The target was an HMA domain-containing protein from Flavobacteriales. Its site was a largely hydrophobic helical stretch near the C-terminus, met by the first two helices of a 94-residue minibinder.

Target sequence: MKRSIKIQNLKCGGCANTIIIQLSKLDGISEVTVNNETDEVSLNYNSEIEFESAKKKLSVLGYPMIGETNSLPKKAKSFVSCAVGRMSK

Starting binder sequence: SEEKERDFREYMGMLRELRRLFIAIIRFMKEVRRRGATAEDEEDLRELSEVLPDMIRILYRLEGILLRRHPEHRGEVEKLVNKVKPLAEELVNN

Structure prediction before any mutation:
Amino acid sequence: MKRSIKIQNLKCGGCANTIIIQLSKLDGISEVTVNNETDEVSLNYNSEIEFESAKKKLSVLGYPMIGETNSLPKKAKSFVSCAVGRMSK
Amino acid sequence: SEEKERDFREYMGMLRELRRLFIAIIRFMKEVRRRGATAEDEEDLRELSEVLPDMIRILYRLEGILLRRHPEHRGEVEKLVNKVKPLAEELVNN
């Protein structure tokens, strides 16, 4: 099954690498891509349970879906993630 | 070059975003102290305290990168850094 998710806090190219790596580690999740122009994460998933796990992981990483709570800790976490990814290039 | 100027704008943008985050965190802490913390506020404060060391490390790394790669912009970099460091100090001492 294939789905695209619009997320918050996607500000730089470094974020894309973090999202791809971390979501690709999840069971039943594959072909993860990030579109920085549309703020969308696309992935293949085996079941709704695994899709919910991917959504939860995005939120924990600081990239909640559009419509989900975007608390200050999530903004701080996504900033750190983007900055680390950018500086590692 | 265009690549060098894009690099400068990108890292300066990150430093400005870091400043905005520090200001937002300080404002949040003051508001919670004024009105009293909910259970959700306590969790947010704990998560922020856990990420703060990384944010501060990033501040100093940004300063180093900007000064090393863009010495022609030293004045502008130092001006912004001098606005951000006191905010970081306030967060550490709080």

Along the site, target L72, P73, A76, F79, V80, A83 and M87 formed a nonpolar surface, bordered by the basic K75, K77 and R86 and by K11 from a loop. Nothing was measured in a laboratory; all structures and outcomes were computed. Each mutant was built on and compared with the current lead, initially the starting design.

The binder carrying D44->Q + R61->E was predicted to match the current lead, which was retained. Both helix 2 positions kept their partners, target P73 and M87 respectively, despite the changes in charge. The salt bridge from binder E47 to target K77 disappeared without an evident net cost.

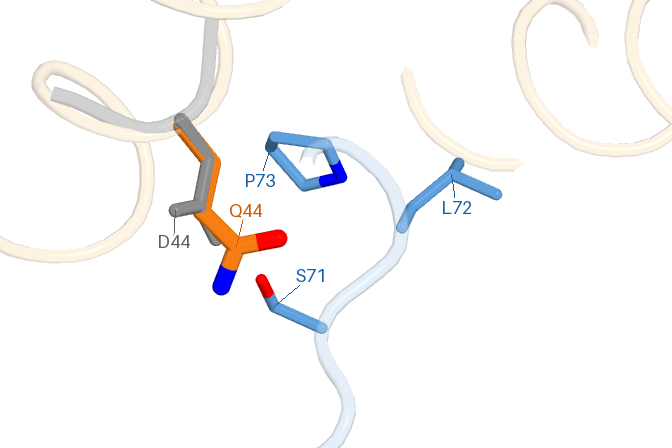
Binder D44->Q beside target S71, L72 and P73, with the old side chain in gray, the new one in orange and target residues in blue. Here and below, any dashes link polar atoms that lie close in one sampled model; the discussion ignores those that don't recur across predictions.

The L62->M mutant was expected to bind more tightly, and it became the current lead. In helix 2, L62 had rested against target M87, whereas methionine only grazed F79 and M87. Elsewhere, binder L21 gained contact with target A76. The flexible side chain may have let the helices settle better, since its own contacts hardly explained the gain.

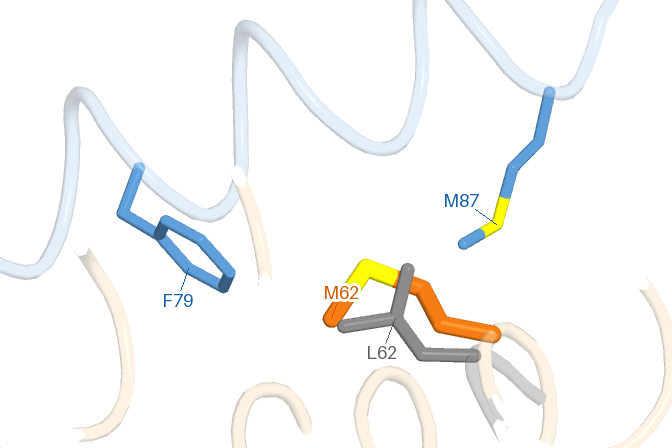
Binder L62->M with target F79 and M87.

Following D54->R, the modelled binding was about as strong as before, and the mutation was not kept. Either side chain lay against target V80 from helix 2, suggesting that charge mattered little to this contact.

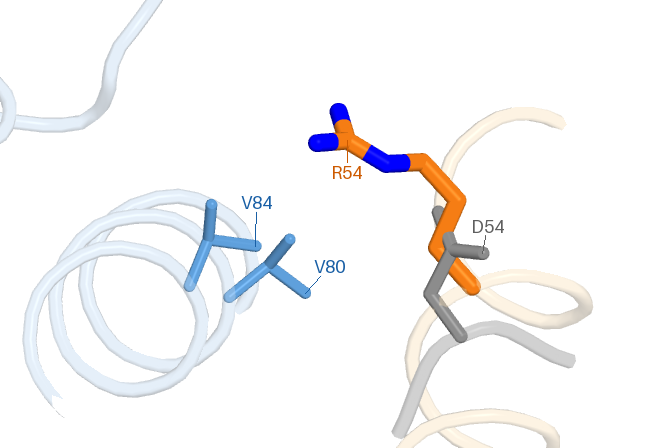
Binder D54->R with target V80 and V84.

According to the prediction, E47->S made the binder worse at holding the target. Serine preserved the helix 2 contact with target P73 but lost the salt bridge to K77. Because that bridge had vanished harmlessly in the first mutant, serine's smaller size or lower helix propensity may also have contributed.

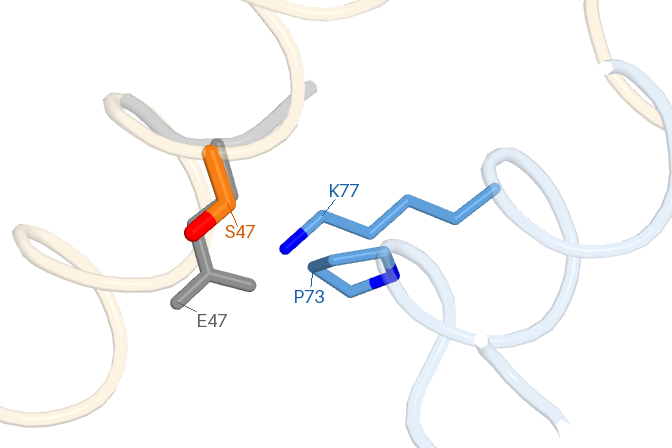
Binder E47->S with target P73 and K77.

Checked in silico, I58->V + P86->A looked like a downgrade. Binder I58, in helix 2, had spanned target F79, V80, A83 and M87; valine, one carbon smaller, reached only A83 and M87. Among other shifts, binder V51 lost target V80, and binder R69 approached the like-charged target R86. Binder position 86, in helix 3, made no lasting target contact, so the valine was the likelier cause.

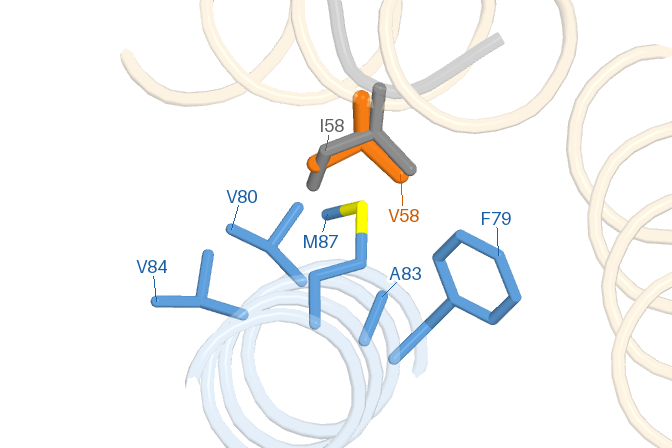
Binder I58->V with target F79, V80, A83, V84 and M87.

The M14->V mutant appeared to be a step backward in predicted binding. From helix 1, methionine had extended to target A83 and R86, while the short, branched valine met only F79. Binder Y11 also lost target M87, and binder L21 lost target A76. The position seemed to need reach as well as hydrophobicity.

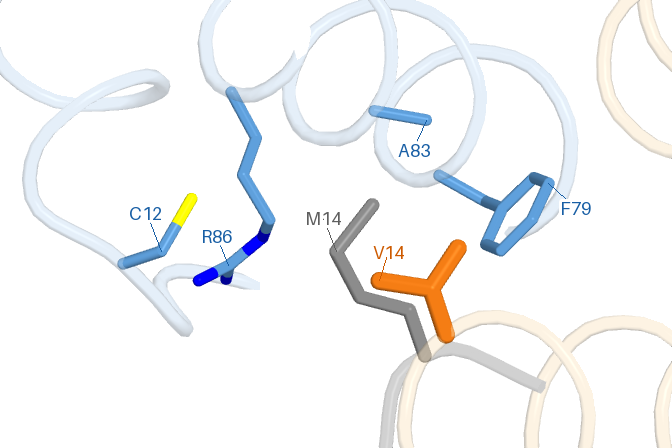
Binder M14->V with target C12, F79, A83 and R86.

The binder carrying R33->K + I58->V underperformed the current lead in computed binding. Neither residue at position 33 of helix 1 engaged the target consistently. Valine again gave up target F79 and V80, and binder R69 again neared target R86. Although I58->V was never tested alone, two similar losses pointed to the missing isoleucine bulk.

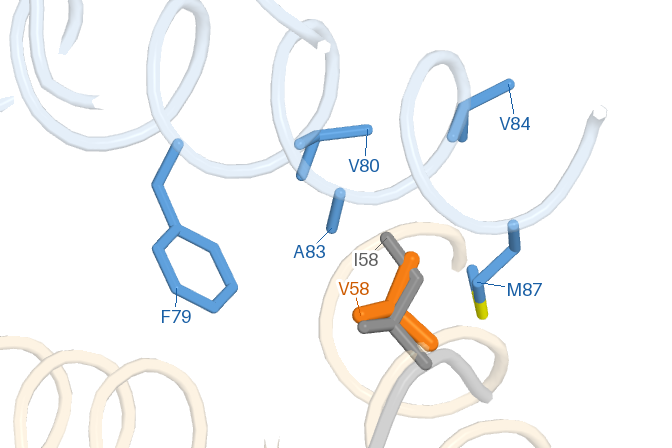
Binder I58->V among target F79, V80, A83, V84 and M87.

The K4->A + D7->E mutant was expected to bind less tightly than the current lead. Early in helix 1, D7 had formed a salt bridge with target R86. Glutamate, equally charged but longer, made no stable contact, and binder Y11 lost R86 too. Binder position 4 had no persistent partner either way, so disturbed geometry around the arginine was the more plausible explanation.

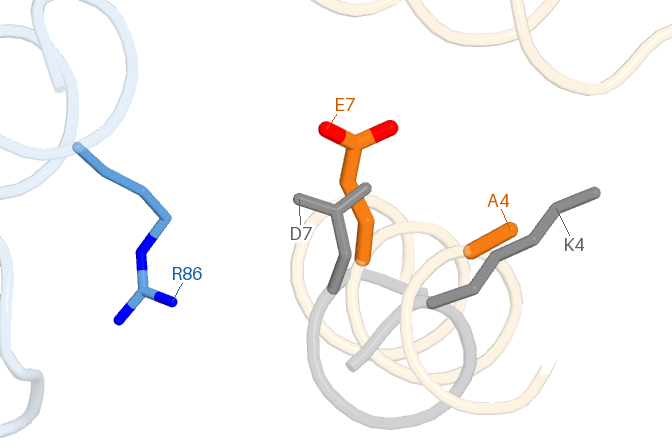
Binder K4->A + D7->E with target R86.

Following E17->Y + E47->V, the binder was predicted to bind more weakly. In helix 1, tyrosine kept target F79 and added contact with K11. Valine still touched target P73, but replaced the salt bridge to K77 with simple packing. Binder L21 lost target K75 and A76, and binder V51 lost target V80. The earlier E47->S result made position 47 a suspect, but the effects could not be separated.

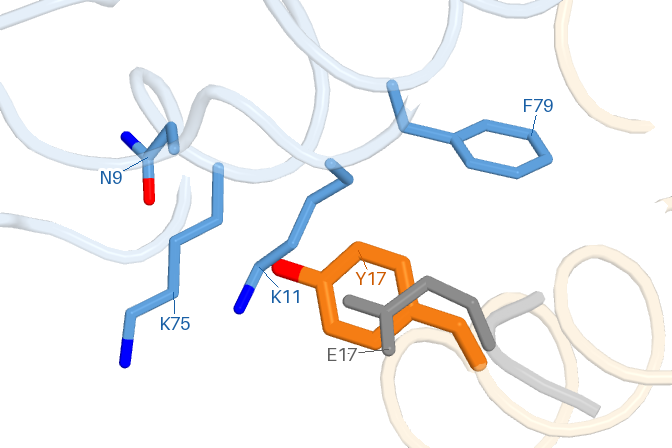
Binder E17->Y with target N9, K11, K75 and F79.

By the prediction, M62->F left the binder no better or worse at holding the target, and methionine stayed. In place of glancing contacts with target F79 and M87, the ring sat against A83 and M87. Binder M14 gained target F79 and C82, while binder Y11 lost target M87. An aromatic residue apparently fitted here without adding a net benefit.

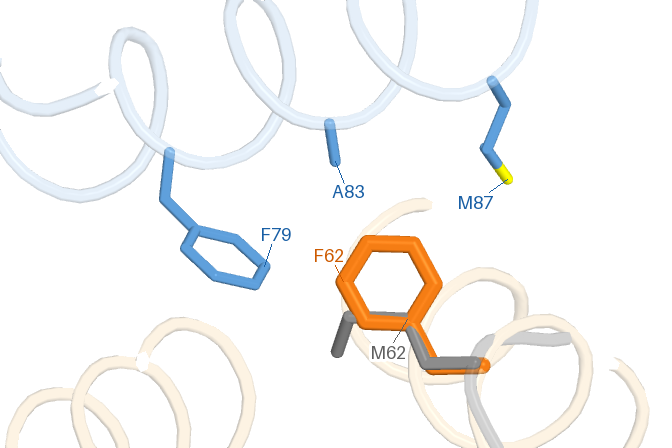
Binder M62->F with target F79, A83 and M87.

Evaluated in silico, R61->M + M62->L was a downgrade. Binder position 61 remained against target M87, while the restored leucine only brushed M87 and lost methionine's light touch on F79. The result was consistent with undoing the earlier gain at position 62, though a contribution from R61->M could not be excluded.

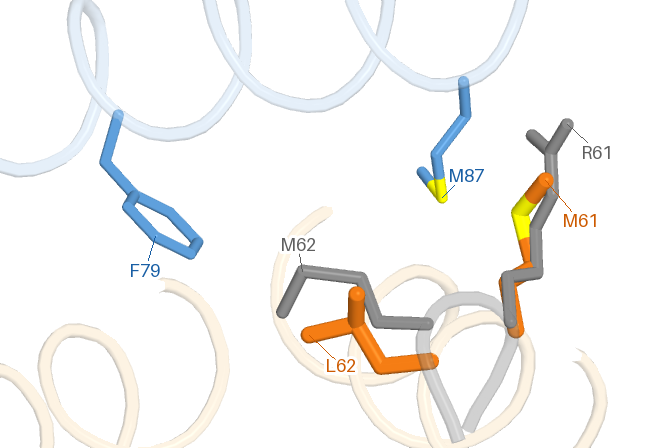
Binder R61->M + M62->L with target F79 and M87.

The L18->H mutant looked like a setback for modelled binding. This helix 1 position still contacted target F79, but binder I58 lost that ring, and binder L21 and M55 both lost target A76. A polar imidazole probably unsettled the hydrophobic cluster shared by the two binder helices.

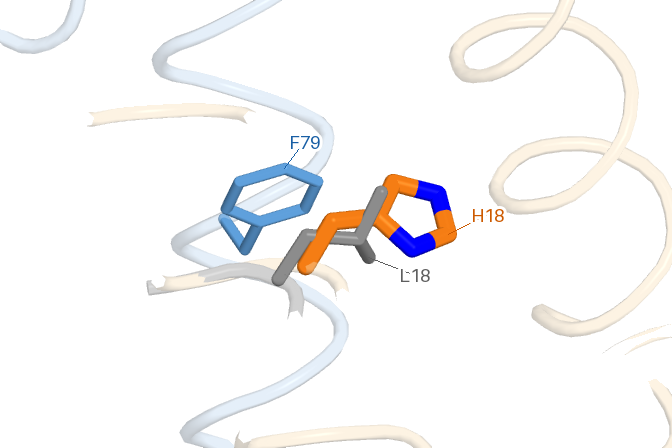
Binder L18->H with target F79.

The binder carrying E17->K was predicted to fall short of the current lead. Lysine preserved the contact with target F79 but put a positive charge near target K11, which had paired with the glutamate in the starting design. Repulsion was the likely cause.

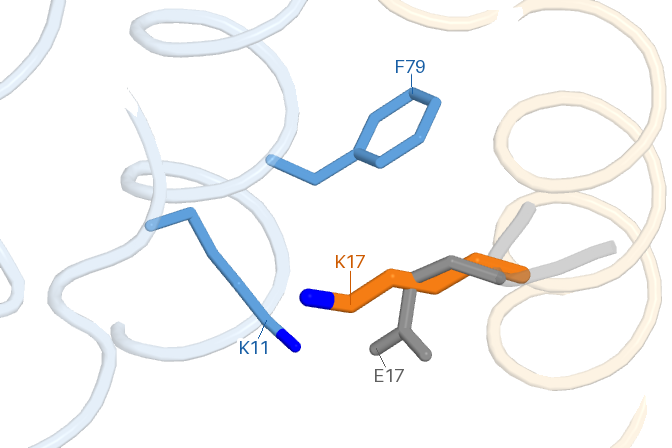
Binder E17->K with target K11 and F79.

The L18->Y + R61->S mutant was expected to hold the target less tightly. The two positions kept target F79 and M87 respectively, but F79 lost binder I58 and gained binder M14. Histidine at position 18 had also separated I58 from F79, suggesting that rings with polar groups fitted less well than leucine, although the serine may have shared responsibility.

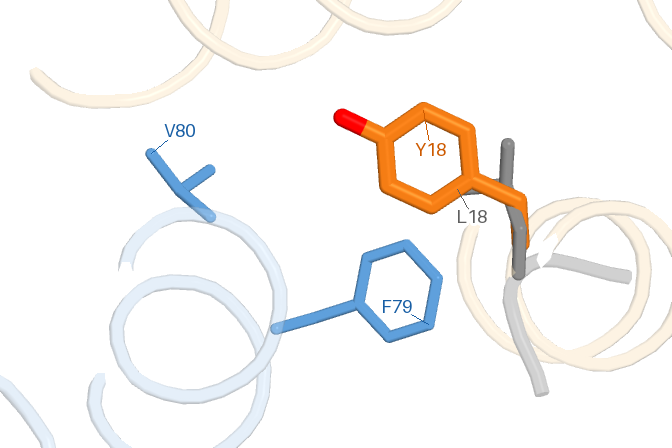
Binder L18->Y with target F79 and V80.

Following E47->K + R61->A, computed binding was weaker. Lysine stayed against target P73 but could not form the salt bridge with K77, which also lost its contact with binder V51. Alanine still reached target M87. The loss agreed with the other replacements of binder E47, without isolating either mutation.

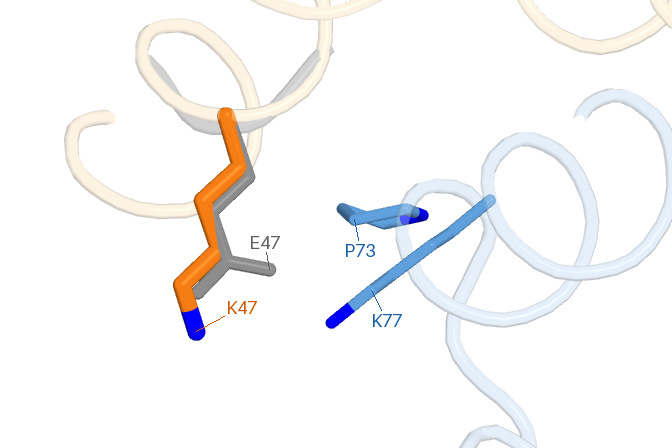
Binder E47->K with target P73 and K77.

According to the prediction, F28->M loosened the binder's hold. Both residues met target L72 from helix 1, and binder L21 lost target A76. The contacts explained little, but a broad, rigid ring may have supported this end of the site better than a flexible chain.

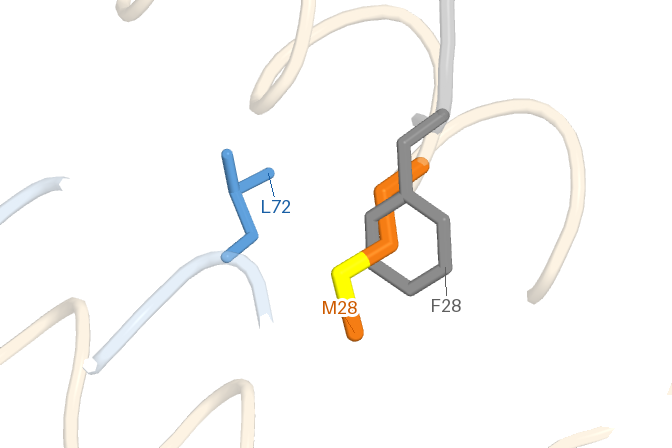
Binder F28->M with target L72.

Checked in silico, E17->W + R61->M looked like an upgrade, and the mutant became the current lead. Where glutamate had touched only target F79, the large indole covered K11, S78, F79 and C82. Methionine kept the contact with target M87, offering it an uncharged partner, and binder M14 and M62 closed onto target F79. The wider footprint suggested tryptophan as the main contributor, but neither mutation was tested alone.

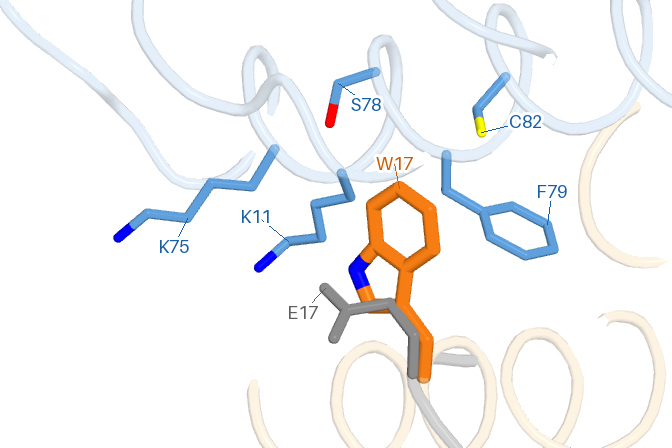
Binder E17->W with target K11, K75, S78, F79 and C82.

This mutant was the best design overall. It carried E17->W + R61->M + L62->M, had a confidently modelled interface, and was predicted to bind far better than the starting design.

Final binder sequence: SEEKERDFREYMGMLRWLRRLFIAIIRFMKEVRRRGATAEDEEDLRELSEVLPDMIRILYMMEGILLRRHPEHRGEVEKLVNKVKPLAEELVNN

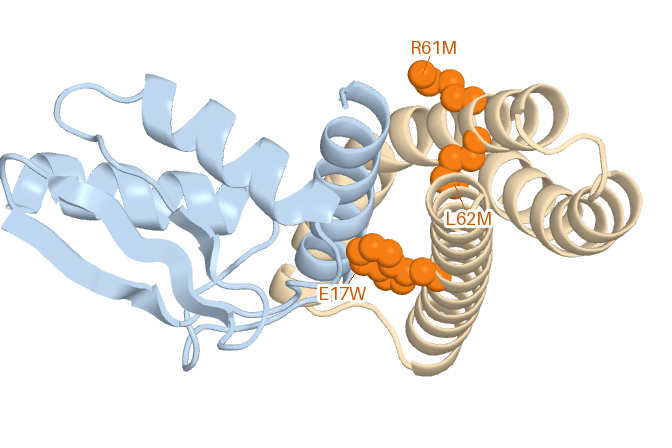
The final complex, with the target in pale blue, the binder in pale orange and the side chains of E17->W + R61->M + L62->M as orange spheres.

Taken together, the predictions favored a continuous hydrophobic face around target F79 and its helical neighbors. On the binder, this meant a long methionine at 14, leucine at 18 and isoleucine at 58, with phenylalanine at 28 covering target L72. Methionine or phenylalanine served at binder position 62, and tryptophan at 17 was favored together with methionine at 61. At the basic rim, the preferred designs kept binder D7 beside target R86 and binder E47 beside target P73, although the final model lacked the salt bridge from E47 to target K77.

Charge changes were tolerated at binder position 54, and at 44 and 61 together. The predictions argued against shortening binder residues 14 or 58 to valine, placing polar rings at 18, exchanging the ring at 28 for methionine, lengthening D7, replacing E47, or setting a positive charge next to target K11.